How can a small helical protein grip a site made mostly of loops? On this MobA-like NTP transferase domain-containing protein from Actinomycetaceae, the site mixes glycine-rich backbone, which offers hydrogen bonds, with nonpolar rings and charged side chains. A binder has to accommodate all three.

Target sequence: MTIEGVVILAGGTARRLGGISKPDLEVACRRLLDWQLDQVSRVAPEATVVVVAPPQVQVPAAVVRVLEDPPFGGPVAGFAAGLAALRRAGVTDGLIGLATCDAPLAPANYLGLVAALEPGLDGAAPTTAAEDGTFPQYALGVYRAGALGKILPENARNVSVKRTFSPAKLAFVPDVNRNCTDVDTWADVKTLEGLLKLH

Starting minibinder, 83 residues: QPLTAAEKAAALRRKMEALRAEAAQYSSPQERLELFKRYFGIGDNPDQYKYYGDDFPKEFADRSTFDDLMRYAESYAEYYRQQ

Modelled complex:
Amino acid sequence: MTIEGVVILAGGTARRLGGISKPDLEVACRRLLDWQLDQVSRVAPEATVVVVAPPQVQVPAAVVRVLEDPPFGGPVAGFAAGLAALRRAGVTDGLIGLATCDAPLAPANYLGLVAALEPGLDGAAPTTAAEDGTFPQYALGVYRAGALGKILPENARNVSVKRTFSPAKLAFVPDVNRNCTDVDTWADVKTLEGLLKLH
Amino acid sequence: QPLTAAEKAAALRRKMEALRAEAAQYSSPQERLELFKRYFGIGDNPDQYKYYGDDFPKEFADRSTFDDLMRYAESYAEYYRQQ
Repeated sequence: MTIEGVVILAGGTARRLGGISKPDLEVACRRLLDWQLDQVSRVAPEATVVVVAPPQVQVPAAVVRVLEDPPFGGPVAGFAAGLAALRRAGVTDGLIGLATCDAPLAPANYLGLVAALEPGLDGAAPTTAAEDGTFPQYALGVYRAGALGKILPENARNVSVKRTFSPAKLAFVPDVNRNCTDVDTWADVKTLEGLLKLH
Repeated sequence: QPLTAAEKAAALRRKMEALRAEAAQYSSPQERLELFKRYFGIGDNPDQYKYYGDDFPKEFADRSTFDDLMRYAESYAEYYRQQ
């Protein structure tokens, strides 16, 4: 099984970091989106890549750009728009990787997630640890294309990622390398800079 | 009957014009946030806040945050125009 498509949500703002487009936030002289596109190209070089982002976010010519409709549908609606774009591009089988641009290293987990798939599972997702528990990172997982179509509801507007994905049959793989590190604050920028030196 | 790309862009711009006019009647950032949420059908889903901003309700702490979100809304009209 191979990753045939990847959907990246790249529509956020970084209000705590000065209110810029989050995908355009630079860490170590590259945009978060560009770090994530580089990770995808390394682990899934033949995958069709869809970026869910507004037009002012620059994307490479080889990347498909979409946006959910109607506006402000939320991350599940973003993923639904991305899956529809993959299907229009001919991606109907295999595995689909999901990502959000605020966790630029997360696609580095993809091959370990694929290795954790067993027959009968819908996909695999990393887990992260915090003081108050272990948390599935559904938006950073790998899913069978057909299963993802069933996981995402017809009305994907204003629904939570957790509620949408929690019924799915998933393998969970601990994020031991901290690839799921996301960026919300200047402290997070420093953490990511340290991790990028290790990649 | 689905709207055309041009009709979607026009409908969105009319919604934004109405929102700007009504928002001008409030000085409270929280009231502007609630108004924006009503106009765009934005619920209280915590995941949605993370996707569209660090702390969506807190990001409406002043008028510059409202203007930034209106600029973001304009990007959907531009997207429809490019269809």

Every structure here, and every gain, loss or unchanged result, is computed rather than measured. Each variant is compared with the template, the best design so far.

## Ala73Leu + Ser75Leu

In binder helix 5, Ala73 rests against target Phe72, while Ser75 grazes target Pro54, Pro55 and Gln56. What does Ala73Leu + Ser75Leu do?

Predicted affinity falls sharply, and no reliable binding arrangement emerges. Added bulk may crowd the interface, though neither substitution can be blamed alone.

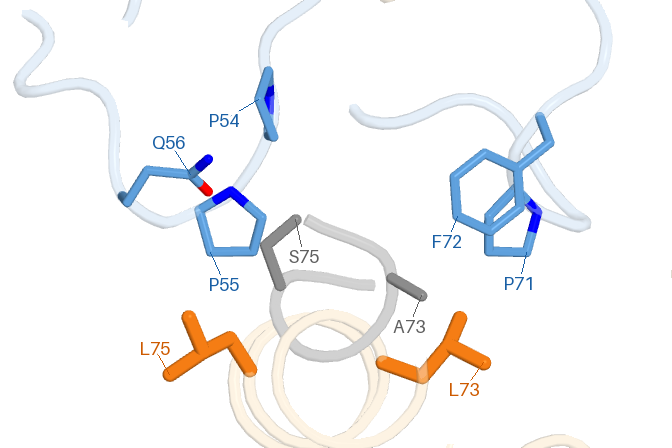
Ala73Leu + Ser75Leu near target Pro54, Gln56 and Phe72, with old side chains gray, new ones orange and target residues blue. Throughout, dashed lines are the polar contacts of just the one model drawn; some don't hold up in repeat predictions, and the text doesn't count them.

## Tyr51Ala

Tyr51, in binder helix 3, lies against target Leu9, Gly11 and Pro75 and shares a backbone hydrogen bond with Gly12. How does Tyr51Ala fare?

It is predicted to weaken binding. Alanine only brushes target Gly12, probably leaving the ring's space empty.

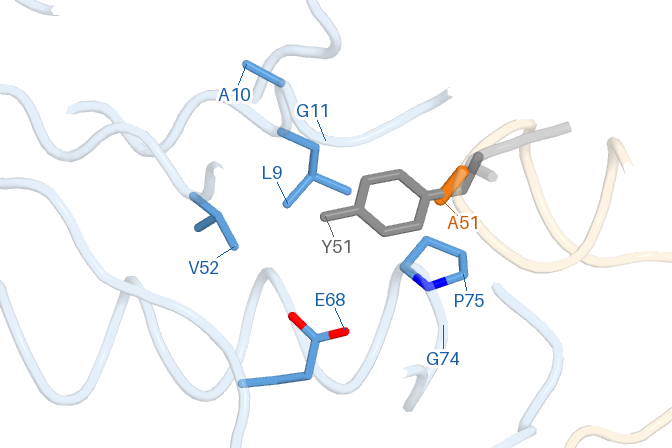
Tyr51Ala beside target Leu9, Gly11 and Pro75.

## Phe36Ala + Ile42Asn

Binder Phe36 in helix 2 and Ile42 in the following loop both press on target Phe72. What follows from Phe36Ala + Ile42Asn?

Predicted affinity drops steeply, and the binder cannot be placed with confidence. Together, the substitutions probably dismantle a nonpolar shelter for that ring.

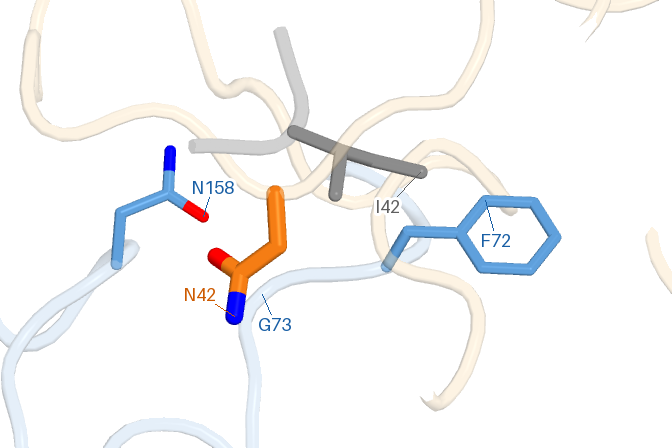
Ile42Asn, laid onto the earlier pose, near target Phe72, Gly73 and Asn158.

## Tyr80Arg

Tyr80, in binder helix 5, touches and hydrogen-bonds to target Asp69. What if Tyr80Arg offers this acid a positive charge?

Binding is predicted to weaken greatly. With no dependable pose, the cause is uncertain, but a flexible arginine may not replace the ring's packing.

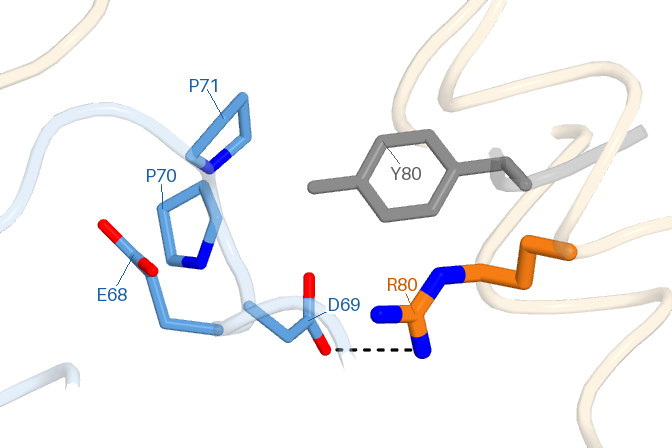
Tyr80Arg near target Asp69 and Pro71.

## Tyr72Gln + Ala73Leu

In helix 5, binder Tyr72 contacts target Pro54 and Phe72, and binder Ala73 meets the same phenylalanine. How does Tyr72Gln + Ala73Leu compare?

Predicted affinity falls. Leucine sits against target Phe72, but glutamine hardly reaches it. The binder shifts, and its Gln48 loses a hydrogen bond to that residue's backbone, a loss that new contacts elsewhere apparently fail to offset.

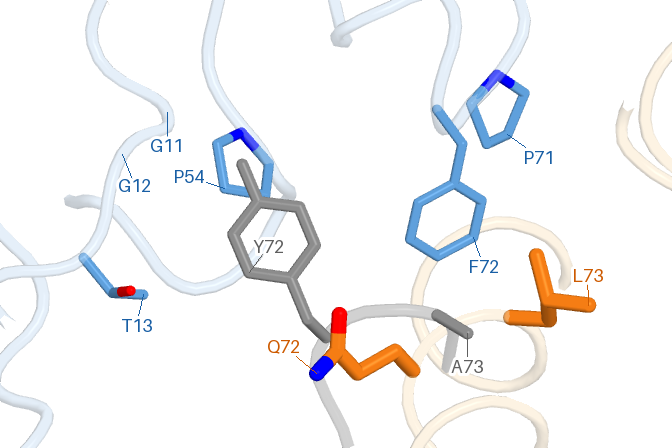
Tyr72Gln + Ala73Leu with target Pro54, Pro71 and Phe72.

## Ala73Met

What happens when Ala73Met alone enlarges the binder's small contact with target Phe72?

The predicted loss of affinity is large. Methionine reaches target Pro71 as well as Phe72, but the binder moves, and its Leu12 and Phe40 leave that proline. Alanine's small size seems to allow closer seating.

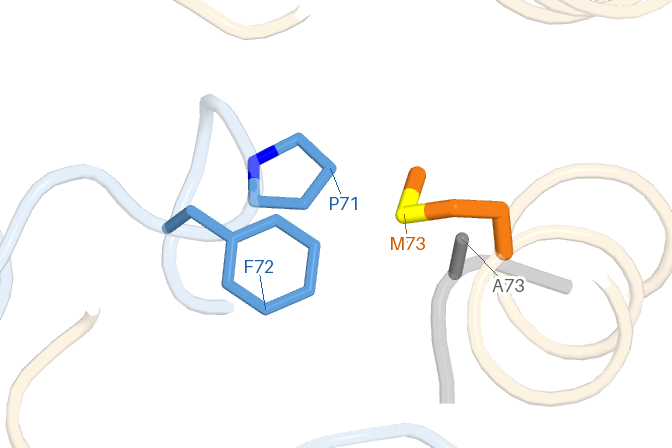
Ala73Met beside target Pro71 and Phe72.

## Tyr72Phe

Tyr72Phe removes just the hydroxyl from the binder ring lying against target Pro54 and Phe72. Does it matter?

The substitution is predicted to weaken binding. The ring keeps target Phe72 but loses Pro54, and the pose shifts, suggesting that the hydroxyl helps position the binder.

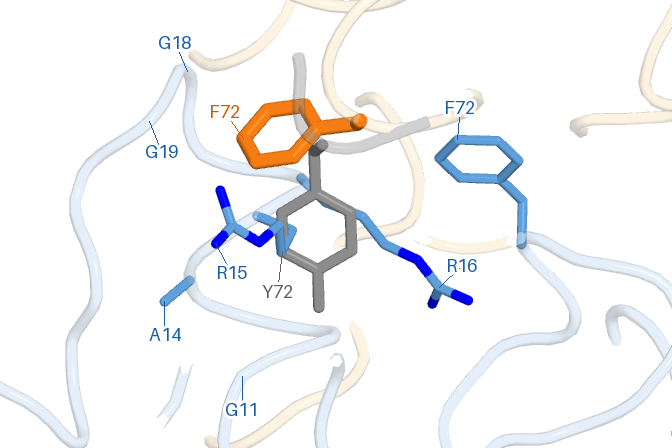
Tyr72Phe with target Gly11, Arg15 and Phe72.

## Arg13Gln + Ser64Gly

Neither binder Arg13 in helix 1 nor Ser64 in helix 5 consistently touches the target. What comes of Arg13Gln + Ser64Gly?

Predicted affinity rises, and this variant becomes the template. Neither new residue makes a lasting contact, so the interface does not explain the gain.

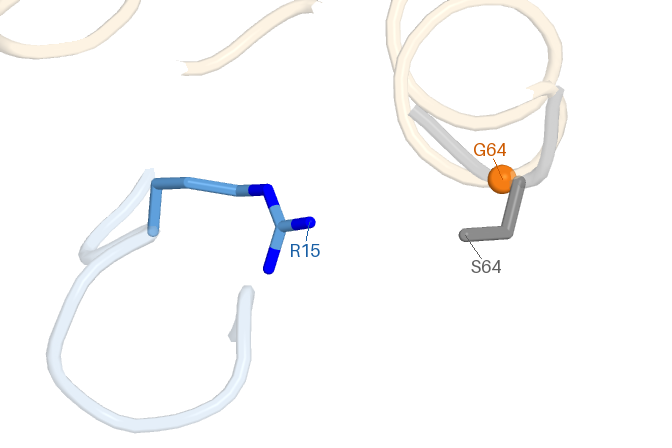
Ser64Gly with target Arg15.

## Tyr76Val

Tyr76, in binder helix 5, spans target Leu67, Glu68, Pro71 and Phe72, hydrogen-bonding to Glu68 and the Phe72 backbone. What does Tyr76Val change?

Predicted affinity falls a long way. Valine retains only target Leu67 and Pro71. The missing reach and hydrogen bonds likely account for the loss.

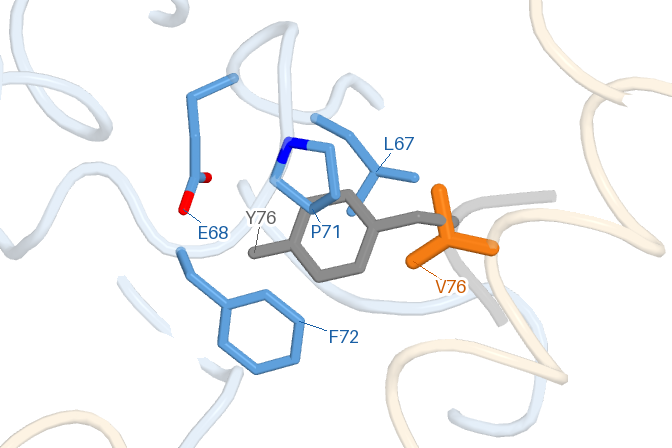
Tyr76Val among target Leu67, Glu68, Pro71 and Phe72.

## Tyr51His

In this template, binder Tyr51 nestles against target Leu9, Gly11, Gly74 and Pro75. How does the smaller ring of Tyr51His perform?

Predicted affinity is about level, and the template keeps tyrosine. Histidine gives up that packing but makes a backbone hydrogen bond with target Gly12, which may compensate.

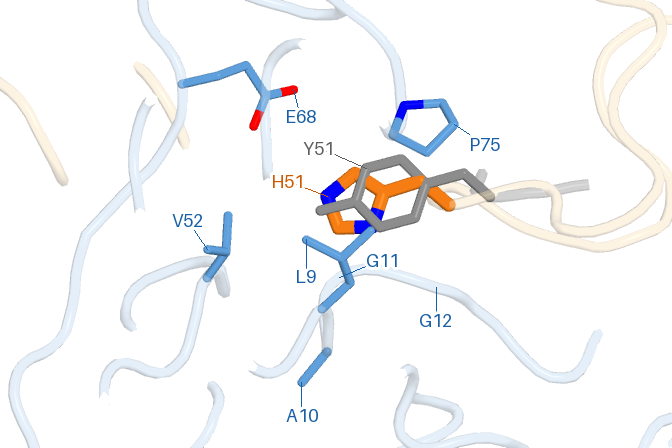
Tyr51His near target Leu9, Gly12 and Pro75.

## Gln48Gly

Gln48, in binder helix 3, touches target Gly74 and hydrogen-bonds to Asn158 and the Phe72 backbone. What is the effect of Gln48Gly?

It is predicted to weaken binding severely. Glycine makes no persistent contact, so a bridge between target loops disappears. Its flexibility may also loosen the helix.

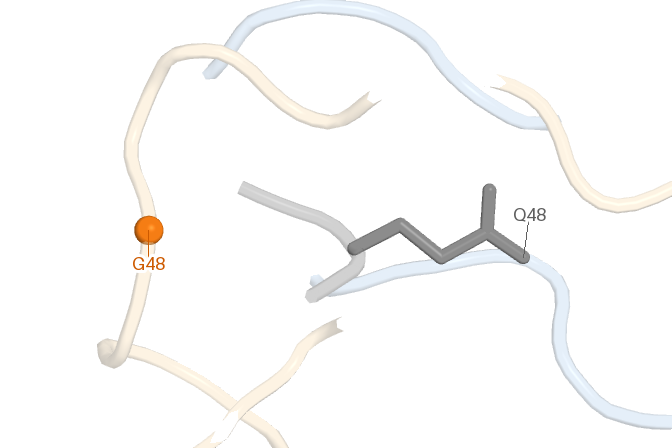
Gln48Gly, with the old binder laid onto the new pose and no target residue close enough to draw.

## Asp47Leu

Next door, binder Asp47 meets target Pro75 and Ser160 and hydrogen-bonds to the Val161 backbone. How is the similarly sized but nonpolar Asp47Leu received?

Predicted affinity plunges. Leucine has no stable hold on the target, probably because its side chain cannot accept a hydrogen bond from a backbone amide.

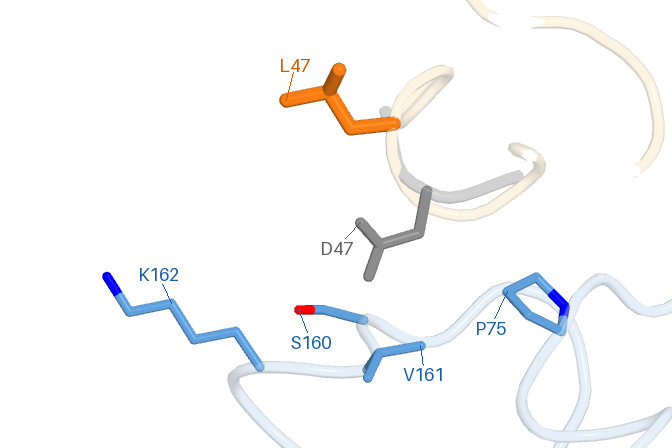
Asp47Leu near target Pro75, Ser160 and Val161.

## Tyr51Ile

Tyr51Ile puts a branched hydrocarbon where the binder's ring meets target Leu9, Gly11, Gly74 and Pro75. What results?

Binding is predicted to be much weaker, although isoleucine contacts target Leu9, Pro75 and Thr100. Given histidine's result, a flat ring may matter more here than hydrophobicity.

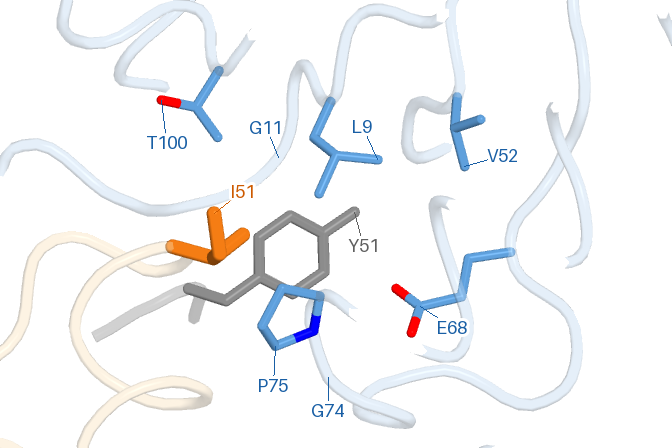
Tyr51Ile with target Leu9, Pro75 and Thr100.

## Asp54Tyr

Binder loop residue Asp54 forms a salt bridge with target Lys22 but also lies against negatively charged Asp184. Which way does Asp54Tyr tip the balance?

It is predicted to strengthen binding and joins the template. Tyrosine leans on target Arg15, and binder Tyr52 gains a backbone hydrogen bond to target Thr13. These contacts and relief of repulsion plausibly outweigh the lost salt bridge.

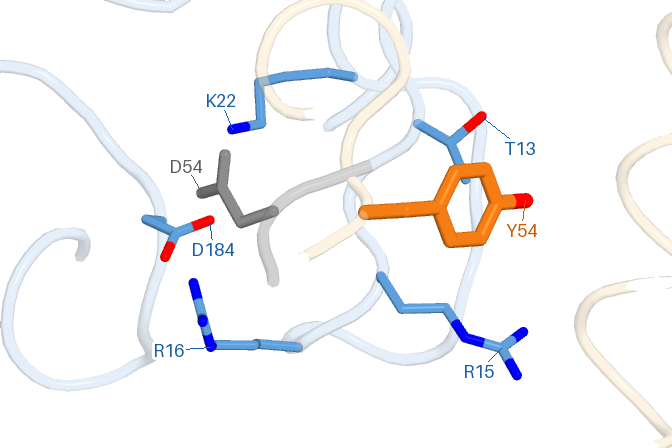
Asp54Tyr among target Thr13, Arg15, Lys22 and Asp184.

## Gln48Phe

Binder Gln48 now fits against target Gly73, Gly74 and Asn158, still hydrogen-bonding to Asn158 and the Phe72 backbone. What does Gln48Phe bring?

Predicted affinity falls drastically, with no trustworthy pose. Since glycine also fares badly, the position appears to need glutamine's polar amide and modest size.

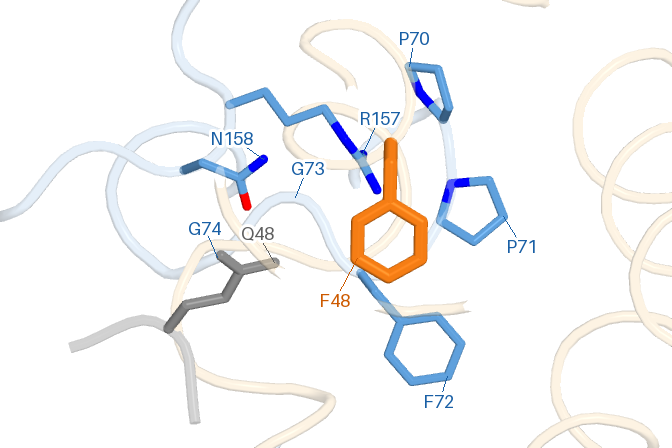
Gln48Phe, laid onto the earlier pose, near target Phe72, Gly74 and Asn158.

## Tyr51Ala in the current template

Binder Tyr51 now rests on target Leu9, Gly74 and Pro75. How does Tyr51Ala behave in this setting?

This time the fall in predicted affinity is large. Alanine merely skims target Gly11 and Gly12, while binder Gly43 and Gln48 lose hydrogen bonds to target Asn158. The ring may therefore steady contacts beyond its own.

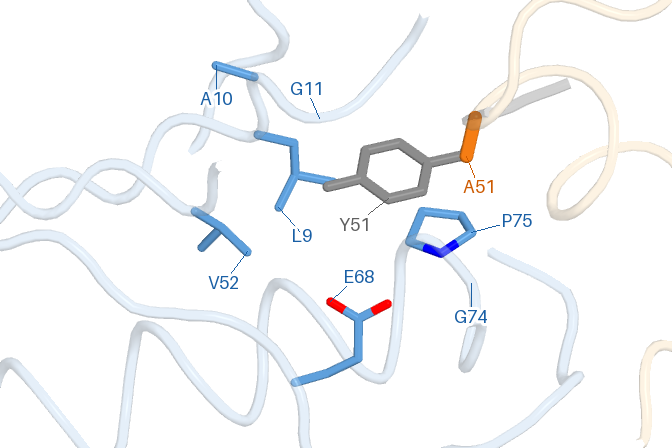
Tyr51Ala with target Leu9, Gly74 and Pro75.

## Ser75Thr

Binder Ser75 sits at the fringe of target Pro54, Pro55, Gln56 and Leu67. What does the extra methyl of Ser75Thr do?

Predicted affinity hardly changes, so serine stays. Threonine makes firmer contact with target Pro54 and Gln56, apparently to little benefit.

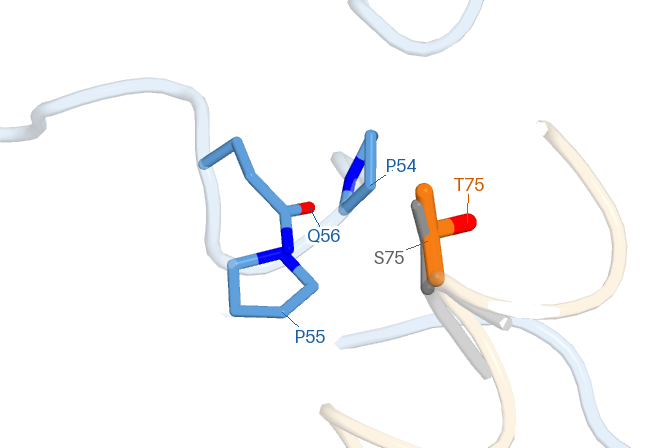
Ser75Thr beside target Pro54, Pro55 and Gln56.

## Ala18Glu + Arg71Ala

Binder Ala18 in helix 1 and Arg71 in helix 5 have no regular target partners. What happens when Ala18Glu + Arg71Ala makes the binder more negative?

Predicted affinity holds roughly steady, and the template stands. Neither new residue engages the target. Binder Thr65 loses its hydrogen bond to target Arg15, which seems dispensable here.

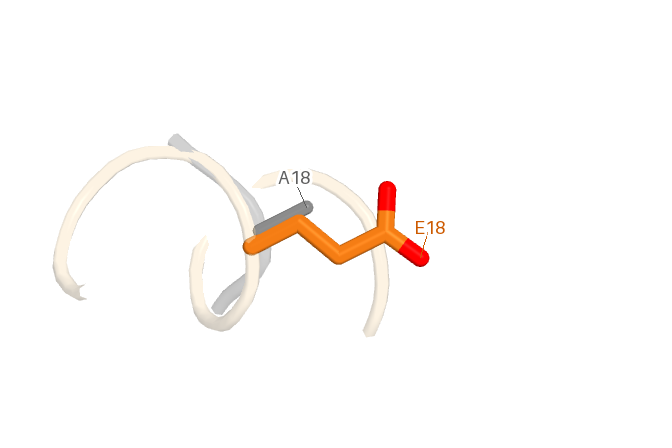
Ala18Glu, with no target residue close enough to draw.

## What this target wants

The best design carries Arg13Gln + Ser64Gly + Asp54Tyr. It is predicted to bind far more strongly than the starting design, with a confidently modelled interface.

Final sequence: QPLTAAEKAAALQRKMEALRAEAAQYSSPQERLELFKRYFGIGDNPDQYKYYGYDFPKEFADRGTFDDLMRYAESYAEYYRQQ

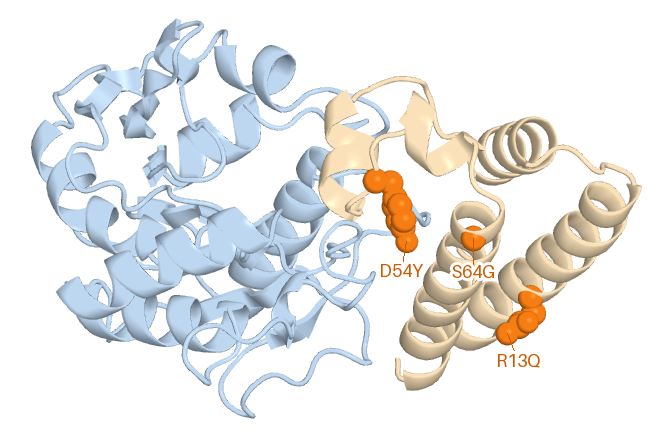
The final complex, with the target pale blue, the binder pale orange and side chains that differ from the start as orange spheres.

The predictions favor enclosing target Phe72 with binder Phe36, Phe40, Ile42, Tyr72 and Tyr76, alongside a small Ala73. They also favor hydrogen-bonding side chains on the binder: Asp47 and Gln48 for the target's loop backbone, and tyrosines at 72, 76 and 80, which in the final model bond to target Gly11, Glu68 and Asp69 respectively. Binder position 51 does best with a flat ring, tyrosine or histidine, and position 54 does better with tyrosine against target Arg15 than with an acid beside target Asp184.

The substitutions to avoid, on these predictions, are those that add bulk at binder position 73, strip the nonpolar pair at 36 and 42, remove the rings at 51, 76 or 80, or sacrifice the polar groups at 47, 48 or 72.